# A minibinder at the loop surface of a fish protein kinase

A phenylalanine on a surface loop is the most distinctive residue of this site, and several side chains of the starting binder gather around its ring. The target is a non-specific serine/threonine protein kinase from Percomorphaceae, possibly a single domain of it, and its partner is a 63-residue minibinder.

Target sequence: MFTRGKGQGKLTGRALDCTAFNQSTEYQRSINPLTHYCLFHLFQVILKQLVDAAKDLEEKHIFHRDIKSENILIETSSDVPRVRIIDFGLSCFAMERSRFRFFYGTAIHTPPECYRGKKYRPGPTTVWQMGVVLYEALHVGDFNTETFLQKELEFNKHLSSHCRNFLDACLTNVPKKRPTLGDLQLHPWLR

Starting binder: MTKKEIIKAFKDAVKWLRENFGVDSNSYFHPFLEVLYDEDGDPDFIVPDNMTLDEVLEYLDKN

All structures and binding effects here are computed predictions, and experiments might show otherwise.

That phenylalanine, target Phe93, meets Ile6, Ala9 and Phe10 of the binder's first helix and Phe29 of the following loop. Further along the helix, binder Ala13, Trp16, Leu17 and Phe21 cover a largely hydrophobic patch formed by target Leu57, Lys60, Ile62 and Phe88. Each mutant is made from the best design so far, called the baseline, and compared with it.

## The patch around target Ile62 and Phe88

With binder Phe21 changed to Met and Leu33 to Phe, interaction with the target is predicted to be disfavored. Phe21 rests against target Phe88 in the baseline, while Leu33 has no lasting contact. The mutant cannot be placed reliably, so the loss of ring-to-ring packing is only a possible cause. Neither mutation is kept.

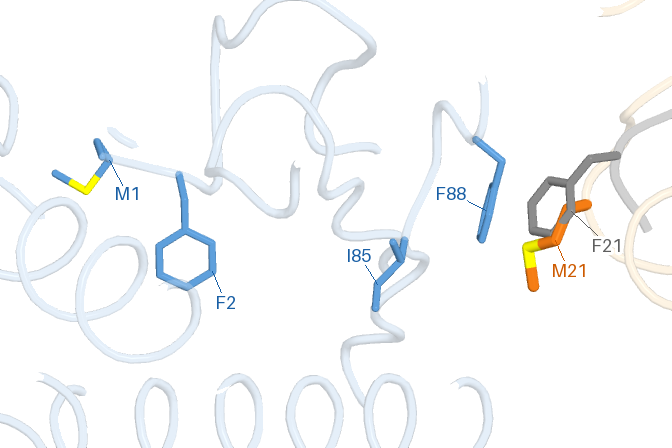
Binder Phe21 to Met, with the old side chain in gray, the new one in orange, and target residues including Ile85 and Phe88 in blue. The close-ups each come from a single predicted structure, whose polar contacts are dashed; only those that persist from model to model count as bonds in the text.

After binder Phe21 to Tyr alone, predicted affinity stands about level with the baseline. Tyrosine preserves the aromatic ring and its contact with target Phe88, and the added hydroxyl seems to bring little in this setting. The baseline keeps Phe21.

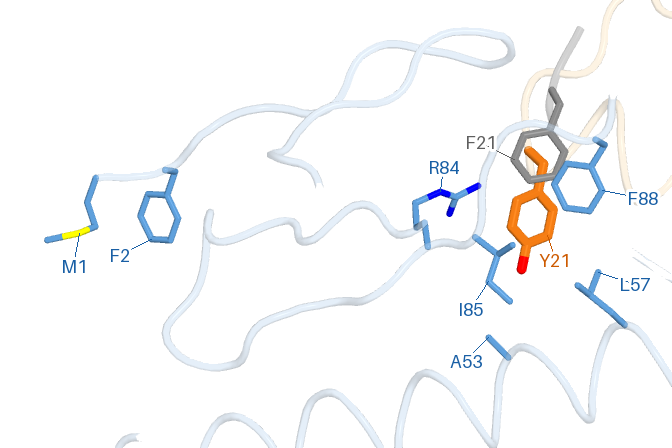
Binder Phe21 to Tyr, among target residues including Leu57, Ile85 and Phe88.

The mutant combining binder Leu17 to Val and Leu33 to Ala is modelled as a far weaker binder than the baseline. Leu17 lies against target Ile62 and Phe88, which the shorter valine may fail to reach. Trimming Leu33, which has no steady hold on the target, could also loosen the binder's own fold. No dependable structure of the complex emerges to settle the matter, and both mutations are dropped.

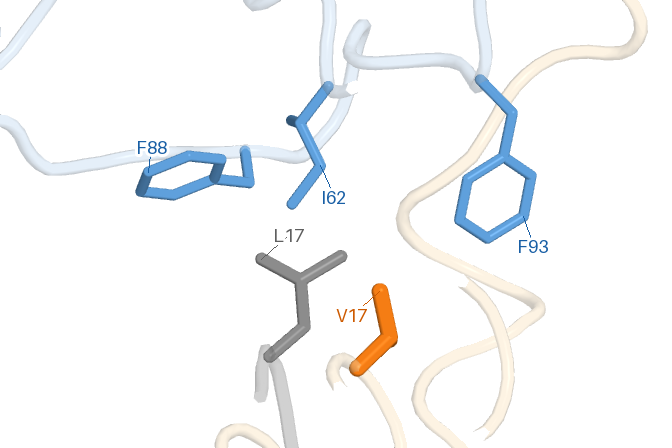
Binder Leu17 to Val, with target Ile62, Phe88 and Phe93.

For binder Ala13 to Leu with Glu34 to Gln, the computed effect on binding is strongly unfavorable. The methyl group of Ala13 sits against target Ile62, whereas Glu34 only grazes target Arg99 and Phe100. Crowding by leucine is a reasonable inference, but the mutant's placement is uncertain and the lost negative charge may contribute. The baseline is unchanged.

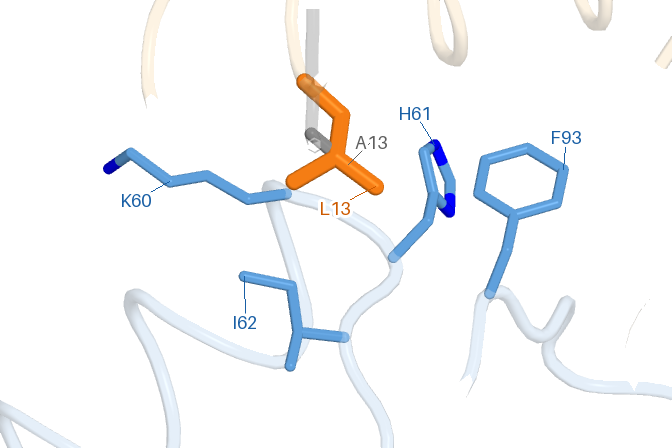
Binder Ala13 to Leu, with target Lys60, His61, Ile62 and Phe93.

## The flanks of target Phe93

With Tyr28 to Trp and Glu34 to Pro in place, the binder is expected to roughly match the baseline. Position 28 loses its faint contact with target Gly89, and position 34 now brushes target Phe93 instead of Arg99 and Phe100. The binder settles differently, letting its Tyr37 lean on target Met95 and hydrogen-bond to Ser98. These changes bring no clear net gain, and the pair is not adopted.

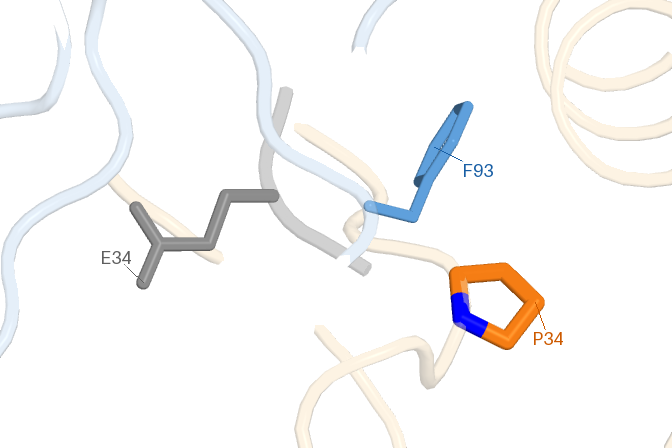
Binder Glu34 to Pro near target Phe93, with the old binder superimposed on the new pose.

When binder Ala9 goes to Phe and Glu34 to Gln, the modelled interaction is heavily disfavored. Ala9 lies directly against target Phe93, where there may be no room for another ring. The mutant has no well-defined binding position, and because it shares Gln34 with the Leu13 mutant, bulk cannot be singled out in either case. Both mutations are discarded.

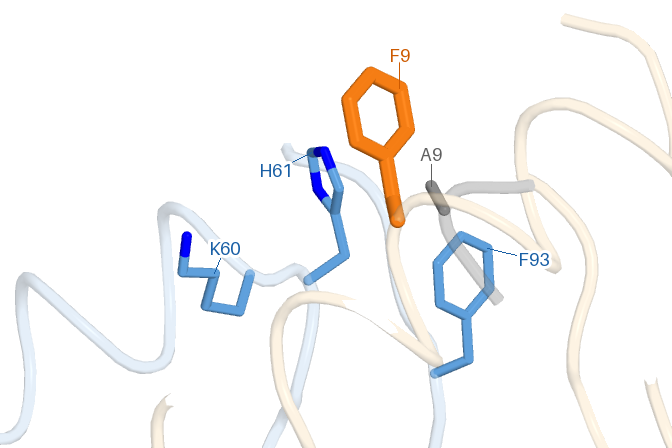
Binder Ala9 to Phe, with target Lys60, His61 and Phe93.

## The edges of the site at target Leu57 and Phe100

After binder Trp16 to Tyr and Phe21 to Tyr, computed affinity stands above that of the baseline. Trp16 spans target Leu57, Lys60 and Ile62, while the smaller Tyr16 keeps only Lys60 in this model. Tyr21 now reaches target Leu57 and Ile85 as well as Phe88. Binder Ala13 also gains target Phe93, and binder Val23 gains Phe88.

Since Tyr21 alone is neutral, the gain appears to need Tyr16, either by itself or in partnership. A smaller ring at 16 may let the helix seat more closely. Both tyrosines enter the baseline.

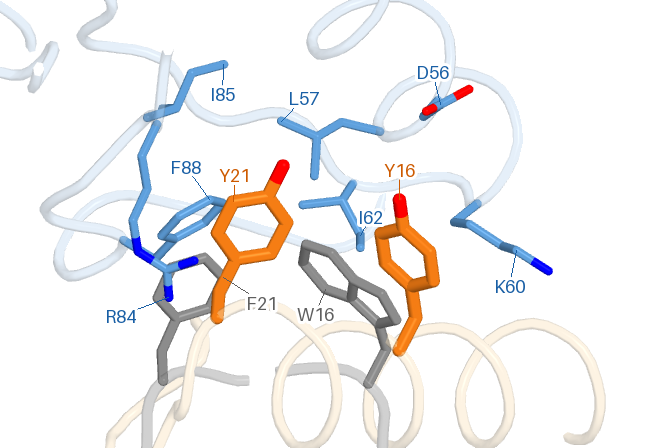
Binder Trp16 to Tyr and Phe21 to Tyr, with target residues including Leu57, Lys60, Ile62, Ile85 and Phe88.

The mutant carrying binder Val35 to Ala and Leu53 to Ile is predicted to bind more strongly than this baseline. Val35, in the second helix, presses on target Phe100, whereas alanine skims Phe93, Ala94, Met95 and Ser98. A hydrogen bond appears between the backbones of binder His30 and target Phe93, perhaps because the smaller side chain allows a closer approach. Position 53, in the third helix, has no steady target contact in either form, though an effect through the fold remains possible. Both mutations are carried forward.

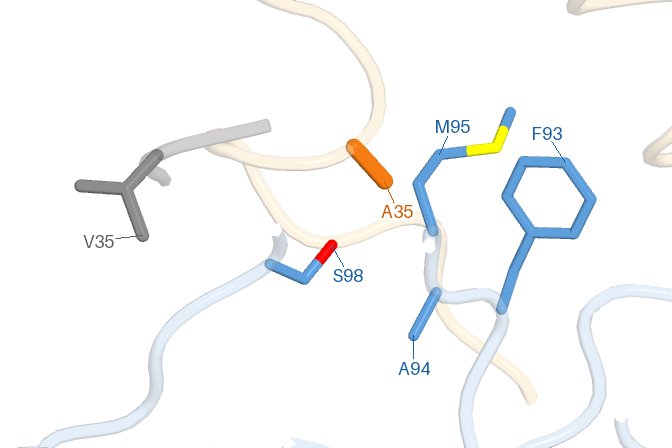
Binder Val35 to Ala beside target Phe93, Ala94, Met95 and Ser98, with the old binder superimposed on the new pose.

## The binding face of the first helix

For binder Leu17 to Phe, the predicted effect on binding is very unfavorable. The ring still touches target Ile62 and Phe88, and binder Tyr16 and Glu34 even gain a hydrogen bond to target Asp56 and a salt bridge to Arg65, respectively. However, binder Ala13 leaves target Ile62, binder Tyr21 leaves Ile85, and the His30 backbone bond is lost. The larger side chain probably wedges its neighbors away from the target. Leu17 stays.

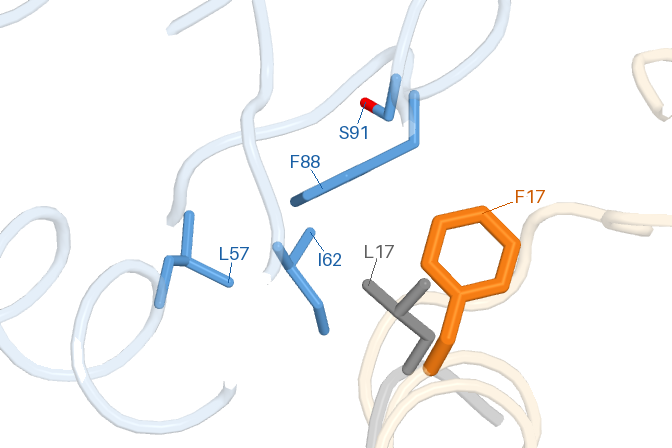
Binder Leu17 to Phe, with target Leu57, Ile62, Phe88 and Ser91.

With Tyr16 to Asn and Glu34 to Tyr in place, the binder is expected to fall far short of the baseline. In the current baseline, Tyr16 covers target Leu57, Lys60 and Ile62, while Glu34 makes only glancing contacts. A short, polar asparagine would probably cover that surface poorly, but the mutant yields no trustworthy complex and Tyr34 may share responsibility. Neither is retained.

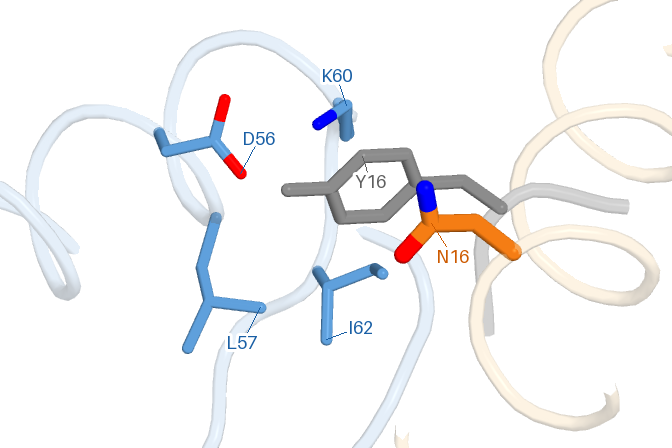
Binder Tyr16 to Asn, with target Asp56, Leu57, Lys60 and Ile62.

After binder Ala9 to Ile and Ala13 to Thr, modelled affinity stands far below the baseline. Both positions keep their old partners. Ile9 adds target His61 and Met95, and Thr13 hydrogen-bonds to the backbone of target Lys60. Yet binder Tyr21 loses target Ile85, binder Phe29 loses Ile62, and the His30 backbone bond disappears. These beta-branched residues may prop the helix off the surface, and they also suit a helix less well than alanine does. The alanines remain.

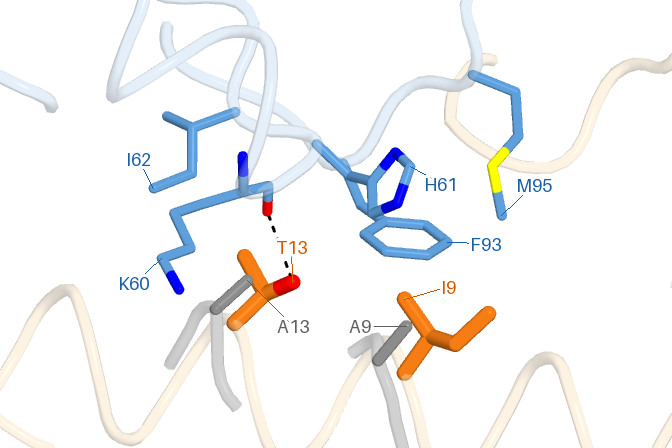
Binder Ala9 to Ile and Ala13 to Thr, with target Lys60, His61, Ile62, Phe93 and Met95.

The mutant with binder Ile6 to Ala and Val23 to Leu is computed to be a weaker binder than the baseline. Ile6 rests on target Phe93, which alanine scarcely reaches. Leu23, although larger than valine, fails to keep its contact with target Phe88, and binder Tyr21 slips off Ile85. Looser packing at either end of the helix could account for the result, and the pair is set aside.

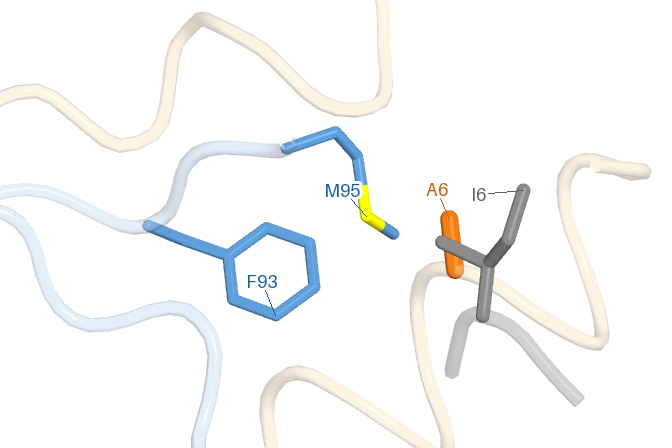
Binder Ile6 to Ala, with target Phe93 and Met95.

For binder Leu17 to Glu, the modelled effect on binding is strongly unfavorable. Glutamate still meets target Ile62 and Phe88 and adds a hydrogen bond to Ser91. The binder moves, however, pulling its Tyr21 from target Ile85 and its Phe29 from target Ile62 and Ser91. A hydrogen bond is probably poor repayment for taking a carboxylate out of water and placing it among nonpolar groups. The baseline keeps leucine.

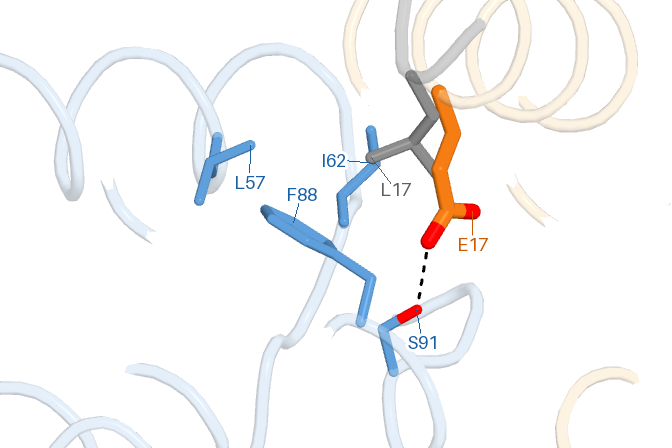
Binder Leu17 to Glu, with target Leu57, Ile62, Phe88 and Ser91.

## The aromatic pair, target Phe88 and Phe93

With Tyr21 to Leu and Ala35 to Pro in place, the binder is predicted to underperform the baseline. Leu21 retains target Phe88 but gives up Leu57 and Ile85, and binder Val23 also parts from Phe88. Pro35 loses the light contacts that alanine makes around target Met95. Leucine's shorter reach and proline's constraint on the second helix are both plausible causes. Neither mutation is kept.

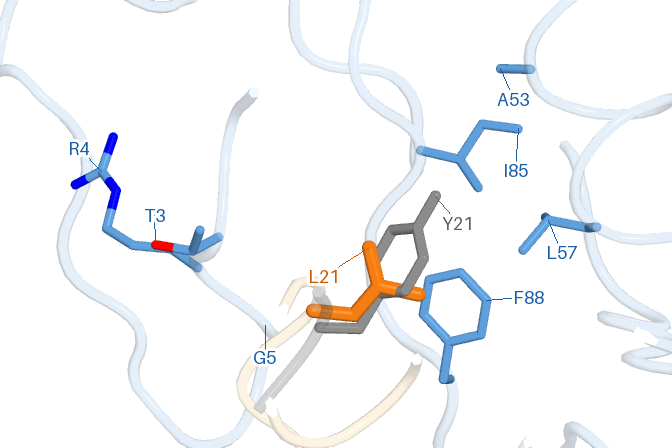
Binder Tyr21 to Leu, with target residues including Leu57, Ile85 and Phe88.

When binder Ala13 goes to Pro and His30 to Thr, the computed interaction is greatly disfavored. Ala13 fits against target Ile62 and Phe93, and proline, lacking an amide hydrogen, could distort the helix there. His30 bonds to Phe93 through its backbone, which threonine could in principle also do. Without a reliable arrangement for the mutant, the contacts offer no firm explanation. The baseline stands.

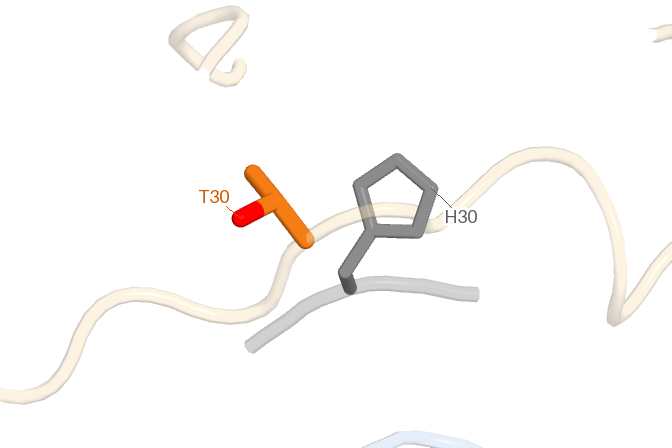
Binder His30 to Thr, with the mutant superimposed on the earlier design's pose and no target residue near enough to be drawn.

After binder Phe10 to Tyr, predicted affinity stands above that of the baseline. Either ring lies against target Phe93, and no new hydrogen bond to the target appears. The gain belongs to this single mutation, although the contacts do not explain it. Tyr10 is adopted.

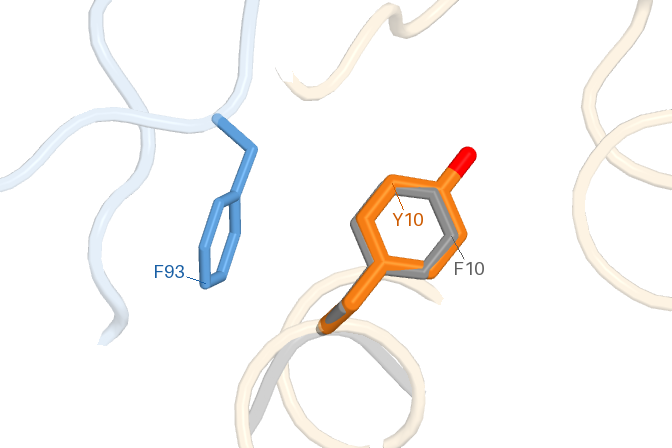
Binder Phe10 to Tyr, beside target Phe93.

## The interface as a whole

The best design combines Phe10 to Tyr, Trp16 to Tyr, Phe21 to Tyr, Val35 to Ala and Leu53 to Ile. It is predicted to bind far better than the starting binder, and its interface is modelled with confidence.

Final binder: MTKKEIIKAYKDAVKYLRENYGVDSNSYFHPFLEALYDEDGDPDFIVPDNMTIDEVLEYLDKN

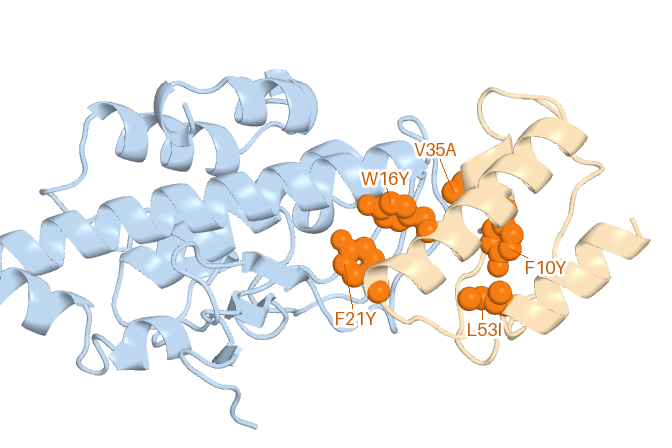
The final complex, with the target in pale blue, the binder in pale orange, and side chains that differ from the start as orange spheres.

The predictions favor a helix that lies close against target Ile62, Phe88 and Phe93. On the binder, this means small alanines at 9 and 13, a medium-sized, nonpolar leucine at 17, and tyrosines at 10, 16 and 21. Single mutations support the choices at 10 and 17, while the others rest mainly on paired changes. In the following loop, binder Val23 meets target Phe88, binder Phe29 spans Ile62 and Ser91 through Phe93, and the binder's His30 backbone bonds to that of Phe93. At the margin, binder Ala35 now rests on target Phe100, and binder Asp38 forms a salt bridge with target Arg99.

The predictions argue against bulk, branching or proline in place of the first helix's contacting alanines, a ring or negative charge at 17, and nonaromatic residues at 16 or 21. They favor preserving the close fit along the whole helix over adding a local polar contact at its expense.